Nanobody substitutions against an Rsd/AlgQ family anti-sigma factor

The surface this nanobody covers is a helical patch on an Rsd/AlgQ family anti-sigma factor from Gammaproteobacteria. It mixes small hydrophobic side chains and aromatic rings with several acidic residues.

Target sequence: MSTQQVAADRRALSHRQIEKLVEDRTEMLSLYSRLASSRPLKGNPAAPAMLQTFCQLLVDYAADSHFRLYKYIDEKNERRRAVLQIAETIYPKILDSTDVILDFNDKYDCGEHCEITDSLEEDLSKLGVALANRIELEDKLINILINHPKP

Starting nanobody sequence: EVQLVESGGGLVQPGGSLTLSCAASGFSIRYFVAAWYRQAPGKKRELVAGISLTGRPKYMDSVKGRFTISRDNAKNSVYLQMNSLRAEDTAVYYCATSGGGITVSLRQEDYDLWGQGTLVTVSS

The two are predicted to dock like this:
Amino acid sequence: MSTQQVAADRRALSHRQIEKLVEDRTEMLSLYSRLASSRPLKGNPAAPAMLQTFCQLLVDYAADSHFRLYKYIDEKNERRRAVLQIAETIYPKILDSTDVILDFNDKYDCGEHCEITDSLEEDLSKLGVALANRIELEDKLINILINHPKP
Amino acid sequence: EVQLVESGGGLVQPGGSLTLSCAASGFSIRYFVAAWYRQAPGKKRELVAGISLTGRPKYMDSVKGRFTISRDNAKNSVYLQMNSLRAEDTAVYYCATSGGGITVSLRQEDYDLWGQGTLVTVSS
């Protein structure tokens, strides 16, 4: 891939990249909703497998949004400085949600060795708030990146 | 140019301490998972410690409680504090970054940028 092709790819968040982010988010949120509306999860023989799958989708979503959005922000080529300054204001807040995601994953992504405790419902509630905040910030960042192109 | 440069290696007595530094240049380390690997003479390169985008460390069992990995995104650097050093810690230590995730990977092939290494020798 040539330097010019890489630079062109870096300046535009493609429609396909946005579609992929939304697809990953939708798949993850679908399983979150199933978990959040299920009860009781403690003692449910299906819960460990469902949590393991959810944790995989959750981390995949967070990693995918990170690399698709943030690599474009940090790459040094004739970049719109004002856009980068706004994005750097949003980015630390998105990282706060990443901490919540990783806390959840560390606790619940260990298959049959994970203990599903009474704390899961509270942890899902905390995660839900963090995901809602993250999605709002991601959408603001996507809008900024799309709506500040050069002609 | 994009590179990682390790420093801080040297000769130290058993029970001693060293701090390794890894300075990134040409890119921002804040967007990458970072790890320290080591390779002892005649051995395969092995993960020692890694640190996620948000500063969450992971350690191999042999170094837990003795080593501390940290990152300083403002200085574009990653550090490995090594305490209670033992002869088996003697190795070339390498800094590496991964662009493929937000958590520390156990797979060496997920790390696509490597430093030149710094030698740590632990001997009495």
């Amino acid at each position: 891939m040539s330097t010019q092709q890489v630079a062109a790819d870096r300046r535009a968040l493609s429609h396909r990249q946005i579609e992929k982010l939304v697809e990953d988010r939708t798949e993850m949120l679908s399983l979150y909703s199933r978990l959040a509306s299920s009860r009781p999860l403690k003692g449910n023989p299906a819960a460990p497998a469902m949590l393991q799958t959810f944790c995989q989708l959750l981390v995949d979503y967070a990693a995918d949004s990170h690399f698709r959005l943030y690599k474009y922000i940090d790459e040094k080529n004739e970049r719109r400085r004002a856009v980068l300054q706004i994005a750097e204001t949003i980015y630390p807040k998105i990282l706060d949600s990443t901490d919540v995601i990783l806390d959840f994953n560390d606790k619940y992504d260990c298959g049959e060795h994970c203990e599903i405790t009474d704390s899961l419902e509270e942890d899902l509630s905390k995660l839900g708030v963090a995901l809602a905040n993250r999605i709002e910030l991601e959408d603001k960042l996507i809008n900024i990146l799309i709506n500040h192109p050069k002609p | 140019e994009v590179q990682l440069v390790e420093s801080g290696g040297g000769l130290v007595q058993p029970g001693g301490s060293l701090t390794l530094s890894c300075a990134a240049s040409g890119f921002s380390i804040r967007y990458f998972v970072a790890a320290w690997y080591r390779q002892a003479p005649g051995k395969k390169r092995e993960l020692v410690a890694g640190i996620s985008l948000t500063g969450r460390p992971k350690y191999m069992d042999s170094v837990k409680g003795r080593f501390t990995i940290s990152r300083d995104n403002a200085k574009n650097s990653v550090y490995l504090q090594m305490n209670s050093l033992r002869a088996e810690d003697t190795a070339v230590y390498y800094c590496a970054t991964s662009g493929g995730g937000i958590t520390v990977s156990l797979r060496q092939e997920d790390y696509d940028l490597w430093g030149q290494g710094t030698l740590v020798t632990v001997s009495s």

All structures and binding outcomes described here come from computation, and none has been measured. Residues are numbered sequentially along each chain, with no antibody numbering scheme, and CDR1, CDR2 and CDR3 are the binder's three variable loops. Each design is made from the running best and compared with it. At first that is the starting nanobody, which cannot be placed reliably on the target.

What happens with tyrosines in place of the binder's Thr54 and Arg56? Both sit in CDR2, and their starting contacts are unknown. Computed binding goes down. This design's placement is also uncertain, so contacts cannot explain the drop.

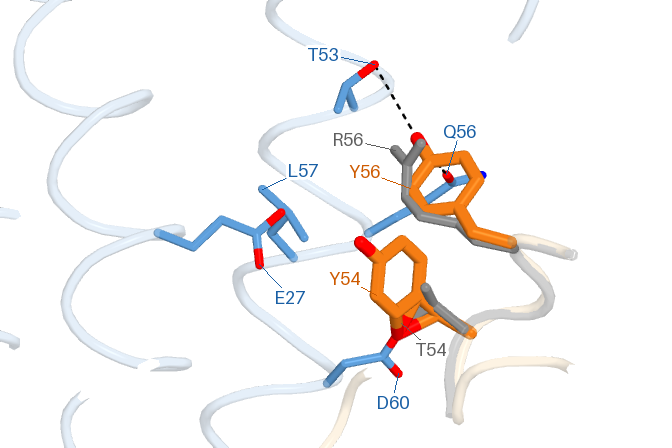
Tyrosines in place of binder Thr54 and Arg56 near target Thr53, Gln56, Leu57 and Asp60, with the old binder laid onto the new pose, old side chains gray, new ones orange and target residues blue. The close-ups each come from a single predicted structure, whose polar contacts are dashed; the description keeps to bonds found in a majority of the models.

How does the binder fare with alanine in place of Gly99 and leucine in place of Ile102? Neither CDR3 residue has known partners in the starting design. Computed binding falls, and no dependable arrangement emerges to show which substitution is responsible.

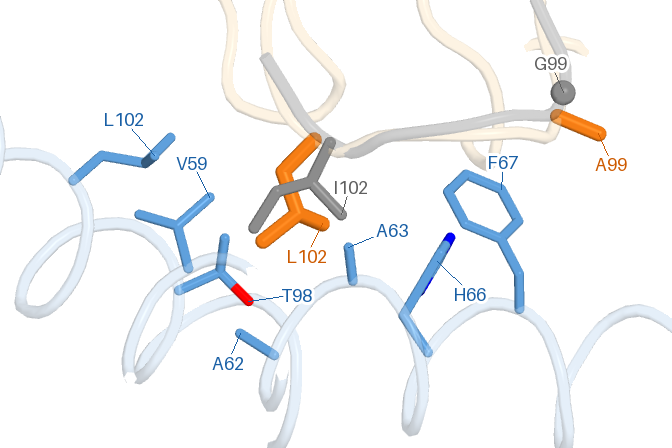
Alanine in place of binder Gly99 and leucine in place of Ile102, with target Ala62, Ala63, His66 and Phe67.

What about lysine in place of the binder's Arg56 in CDR2, with valine in place of Gly99 in CDR3? Again the old contacts are unknown. Computed binding goes down even though the positive charge is kept. The complex remains too uncertain to supply a reason.

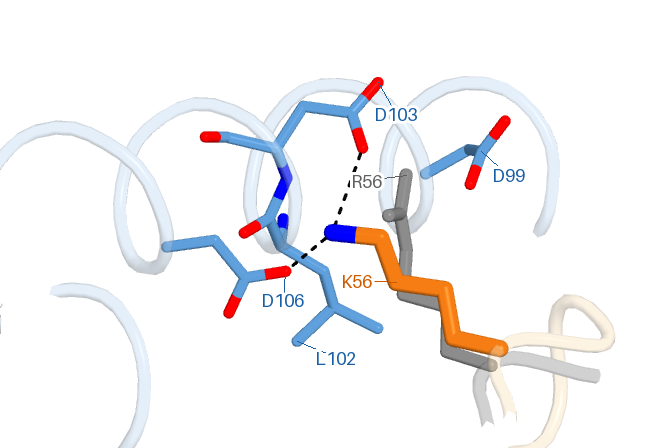
Lysine in place of binder Arg56, with target Asp99, Leu102, Asp103 and Asp106.

What follows from histidine in place of the binder's Arg56 and leucine in place of its Thr103? These CDR2 and CDR3 residues have no trustworthy starting contacts. Computed binding drops, and with the binder's position still unsettled, the cause stays open.

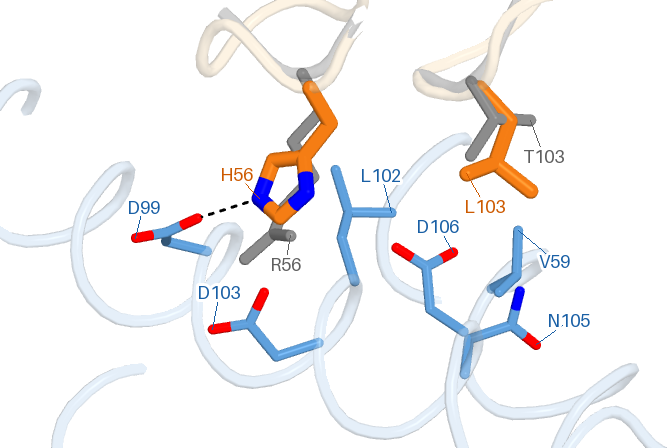
Histidine in place of binder Arg56 and leucine in place of Thr103, with target Val59, Asp99, Leu102 and Asp106.

How does a design do with histidine in place of the binder's Phe32 and valine in place of its Leu53? The old residues, in CDR1 and CDR2, have no assignable contacts. Computed binding goes up, and both substitutions enter the running best. The binder now takes a well-defined position, with Val53 resting against target His66 and His32 grazing target Phe67. The shorter valine may fit the helical surface more easily, but the two effects cannot be separated.

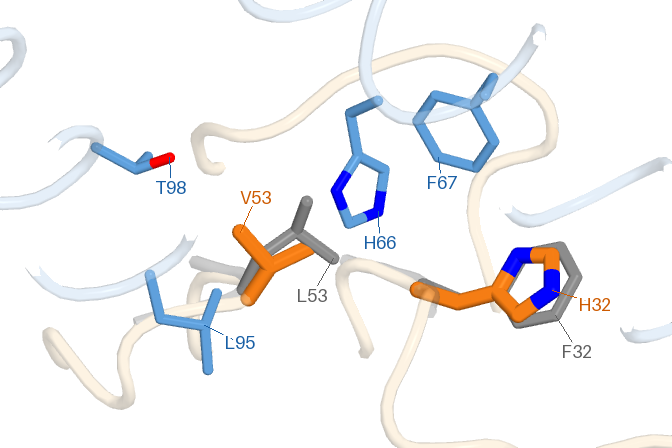
Histidine in place of binder Phe32 and valine in place of Leu53, with target His66, Phe67, Leu95 and Thr98.

What does leucine do in place of the binder's Ser98? This CDR3 serine has no lasting contact with the target. Computed binding goes down. Leucine finds no partner either, while binder Ser28 loses its backbone and side-chain hydrogen bonds to target Asp74. The added bulk may disturb CDR1 from within the nanobody.

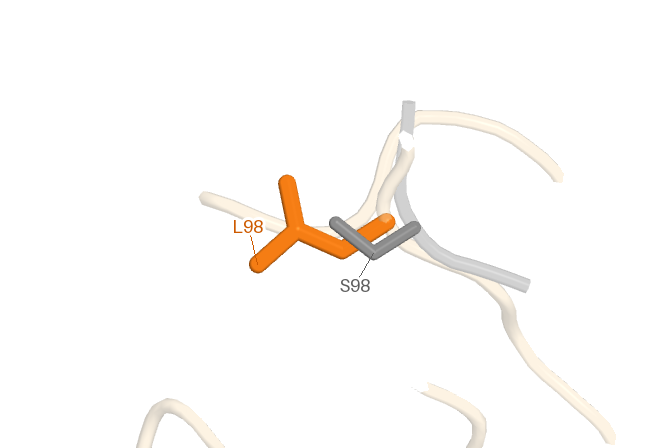
Leucine in place of binder Ser98, with no target residue near enough to draw.

What is the effect of isoleucine in place of the binder's Val53? The CDR2 valine lies against target His66. Computed binding falls. Isoleucine keeps that contact, but the backbone of binder Arg30 loses its hydrogen bond to target Tyr91. Space here may be tight enough for one extra carbon to shift the neighbouring loop.

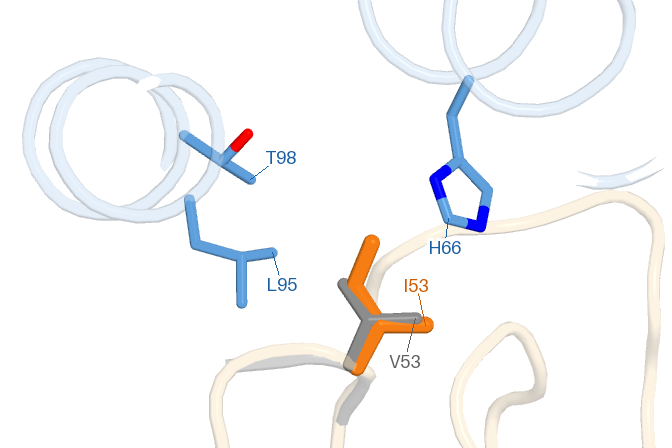
Isoleucine in place of binder Val53, with target His66, Leu95 and Thr98.

What comes of arginine in place of Phe27 and glycine in place of Arg30, both in the binder's CDR1? Phe27 only brushes target Asp74, while Arg30 forms a salt bridge with target Glu88 and a backbone hydrogen bond to target Tyr91. Computed binding goes up, and the pair is carried forward.

Gly30 gives up the salt bridge but keeps the backbone bond, and Arg27 makes light contact with target Asp74 and Glu75. Elsewhere, binder His32 gains a hydrogen bond to target Asp74, and binder Val53 reaches target Leu95. Glycine's flexibility may let the loop settle, and arginine may suit its acidic surroundings, though neither is tested alone.

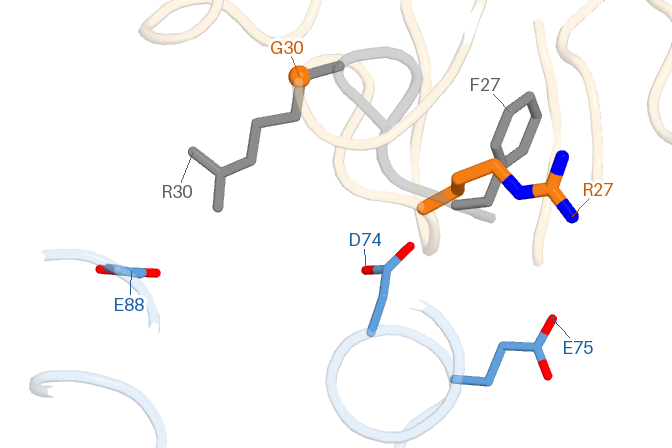
Arginine in place of binder Phe27 and glycine in place of Arg30, with target Asp74, Glu75 and Glu88.

How does lysine in place of the binder's Arg56 do on its own? The CDR2 arginine forms salt bridges with target Asp99, Asp103 and Asp106, hydrogen bonds to the Asp99 backbone and lies along target Leu102. Computed binding goes down. Lysine retains only the bridges to Asp99 and Asp103, and a new contact between binder Ile102 and target Leu102 does not make up the difference. Arginine's broad guanidinium group probably spans this acidic stretch better than lysine's single amino group.

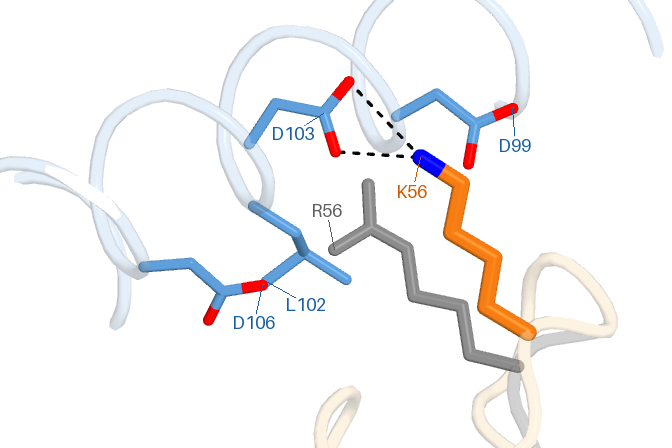
Lysine in place of binder Arg56, beside target Asp99, Leu102, Asp103 and Asp106.

What happens with lysine in place of Gly99 and arginine in place of Gly100 in the binder's CDR3? Both glycines skim target Phe67, and Gly99 also grazes target Lys71. Computed binding drops. Both long side chains lean on Phe67, and the lysine forms a salt bridge with target Glu75, but binder Val53 comes away from target His66. The new contacts may come at the cost of a loop shape that the glycines allow.

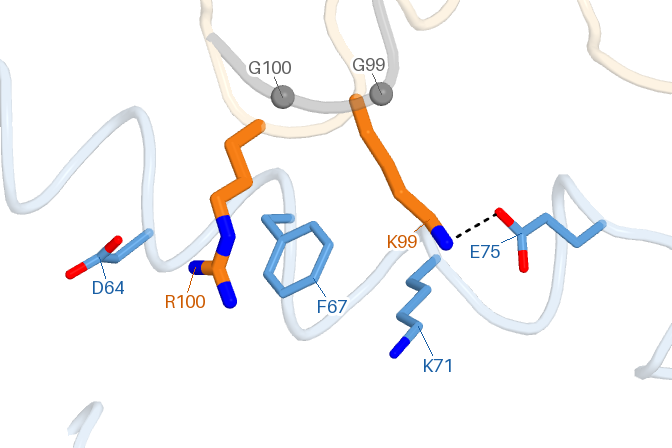
Lysine in place of binder Gly99 and arginine in place of Gly100, with target Asp64, Phe67, Lys71 and Glu75.

What does phenylalanine do in place of the binder's Tyr31? This CDR1 tyrosine sits against target Tyr70, Asp74 and Tyr91, and its backbone hydrogen bonds to target His66. Computed binding goes down. Phenylalanine keeps all these contacts, yet other binder residues lose theirs: Gly30 its hydrogen bond to target Tyr91, His32 its bond to target Asp74, and Val53 its contact with target Leu95. The hydroxyl may help position the ring and the loops around it.

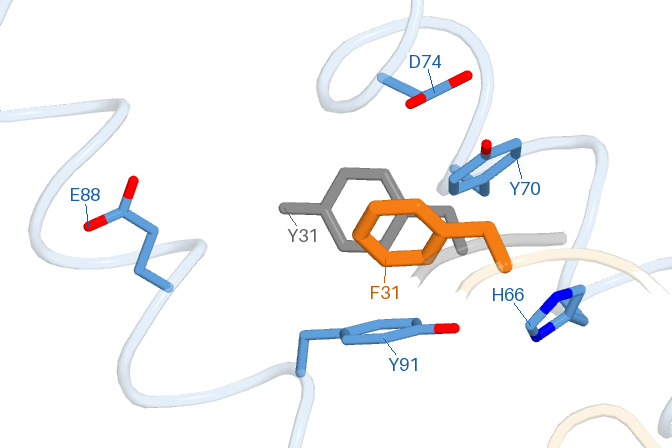
Phenylalanine in place of binder Tyr31, with target His66, Tyr70, Asp74 and Tyr91.

How does the binder fare with phenylalanine in place of Gly30 and lysine in place of Ile102? The CDR1 glycine bonds through its backbone to target Tyr91, and the CDR3 isoleucine covers target Ala62, Ala63 and His66. Computed binding goes down sharply. The binder can no longer be placed reliably, so the new contacts are unknown. A ring could crowd CDR1, or a charge could be costly on a largely nonpolar patch.

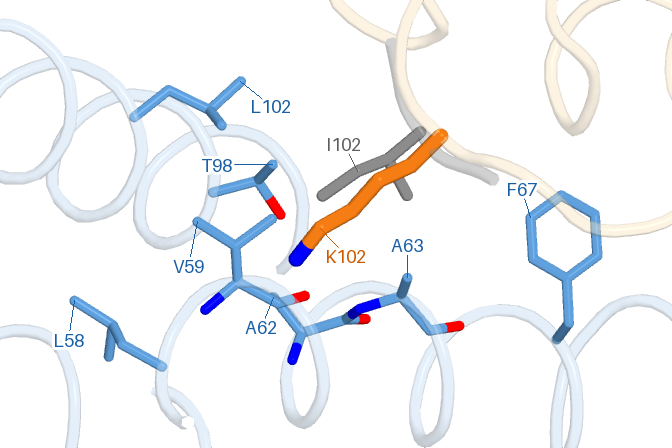
Lysine in place of binder Ile102, with the variant laid onto the earlier design's pose near target Val59, Ala62, Ala63 and Phe67.

What about phenylalanines in place of both Tyr31 and His32 in the binder's CDR1? Tyr31 contacts target His66, Tyr70, Asp74 and Tyr91, and His32 hydrogen bonds to target Asp74. Computed binding stays about level, and the running best is unchanged.

Phe31 trades target Asp74 for Ile73, Phe32 settles against target Phe67 and Tyr70, and binder Ile102 reaches target Leu102. The bonds from binder positions 28 and 32 to Asp74 are lost, as is the contact of binder Val53 with target Leu95. Since Phe31 alone lowers computed binding, Phe32 appears to compensate, perhaps through aromatic packing.

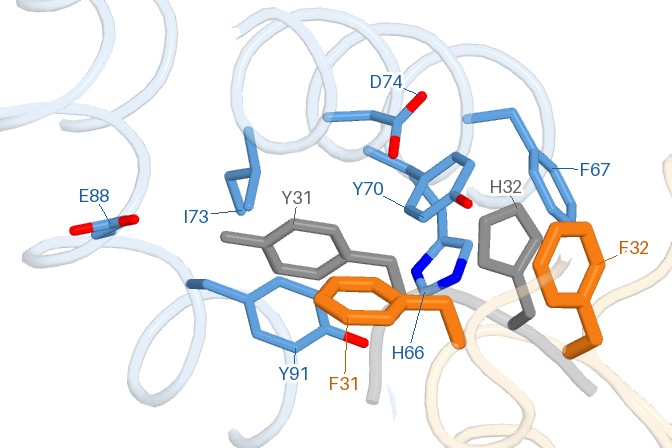
Phenylalanines in place of binder Tyr31 and His32, with target Phe67, Tyr70, Ile73, Asp74 and Tyr91.

What is the effect of glycine in place of the binder's Ser52? The CDR2 serine makes no persistent contact with the target. Computed binding goes up, and the substitution joins the running best. Glycine has no steady partner either, so contacts do not explain the gain. It may let the backbone relax beside binder Val53.

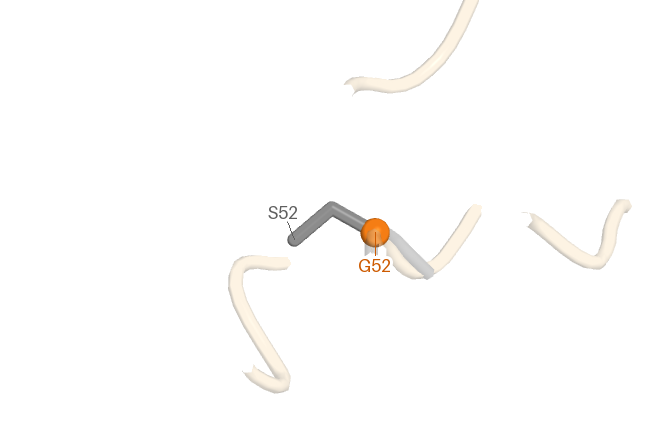
Glycine in place of binder Ser52, with no target residue near enough to draw.

What follows from leucine in place of Gly30 and proline in place of Tyr31 in the binder's CDR1? Their backbones bond to target Tyr91 and His66 respectively, and the Tyr31 ring meets target Tyr70, Asp74 and Tyr91. Computed binding falls steeply. Leu30 touches Tyr91 without the hydrogen bond. Pro31 keeps the backbone bond and lies against His66 and Tyr70, but no longer reaches Asp74 or Tyr91, and binder Ser28 loses its bonds to Asp74. A stiffer loop lacking the aromatic ring probably follows this surface poorly.

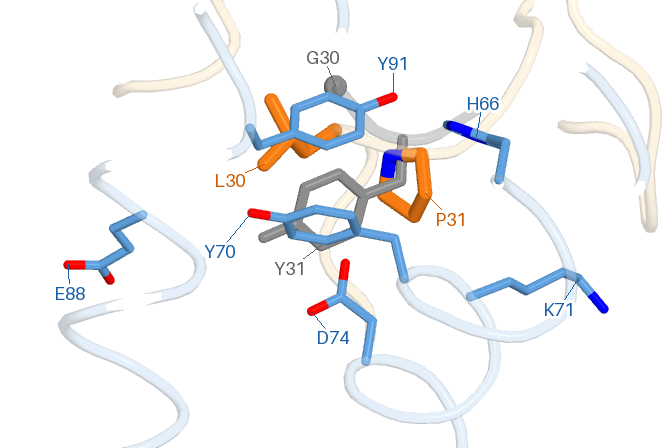
Leucine in place of binder Gly30 and proline in place of Tyr31, with target His66, Tyr70, Asp74 and Tyr91.

What does proline do in place of the binder's Arg27? This CDR1 arginine has only a glancing contact with target Asp74. Computed binding goes down by a wide margin. Proline also brushes Asp74, but the adjacent binder Ser28 loses its side-chain hydrogen bond to that residue. Proline's restricted backbone may turn the serine away, and losing a positive charge near acidic residues may add to the cost.

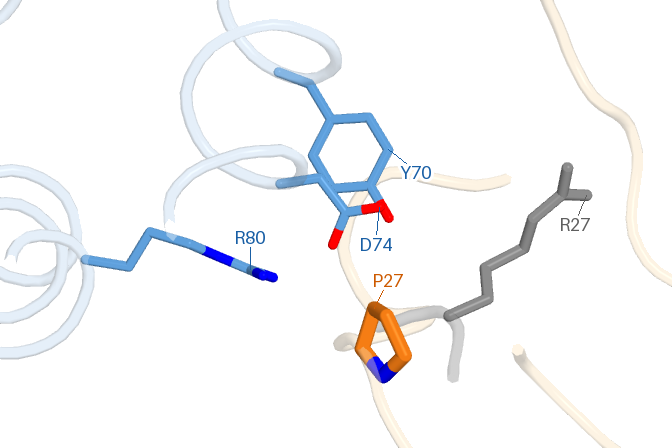
Proline in place of binder Arg27, with target Tyr70, Asp74 and Arg80.

The best design overall has arginine in place of Phe27, glycine in place of Arg30, histidine in place of Phe32, glycine in place of Ser52 and valine in place of Leu53. Its computed binding is far above that of the start, and its interface is predicted with confidence.

Final nanobody sequence: EVQLVESGGGLVQPGGSLTLSCAASGRSIGYHVAAWYRQAPGKKRELVAGIGVTGRPKYMDSVKGRFTISRDNAKNSVYLQMNSLRAEDTAVYYCATSGGGITVSLRQEDYDLWGQGTLVTVSS

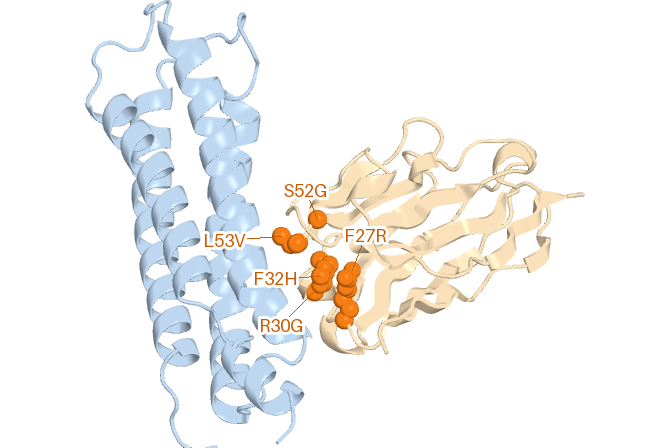
The whole final complex, with the target pale blue, the binder pale orange and the side chains that differ from the start as orange spheres.

Against this target, the predictions favor a CDR1 that combines hydrogen bonds with an aromatic ring. Binder Ser28 bonds to target Asp74, the backbones of binder Gly30 and Tyr31 bond to target Tyr91 and His66, and the Tyr31 ring lies against target Tyr70, Asp74 and Tyr91. Binder position 32 can offer a hydrogen bond with histidine or, at least beside Phe31, aromatic packing with phenylalanine.

In the binder's CDR2, they favor glycine at 52, a compact valine at 53 against target His66 and Leu95, and arginine at 56 across target Asp99, Asp103 and Asp106. Between these, binder Thr54 rests on target Leu95 and Thr98 and hydrogen bonds to Asp99. In CDR3, the hydrophobic Ile102 covers target Ala62, Ala63 and His66, and binder Thr103 meets target Leu102.

The predictions argue against proline in CDR1 and against extra bulk at binder positions 53 and 98. Larger residues at binder positions 30, 99 and 100, and a charge at 102, also look unfavorable, though that evidence comes only from paired substitutions. An added salt bridge is no guarantee of better computed binding, so each substitution is best judged by its effect on the whole interface.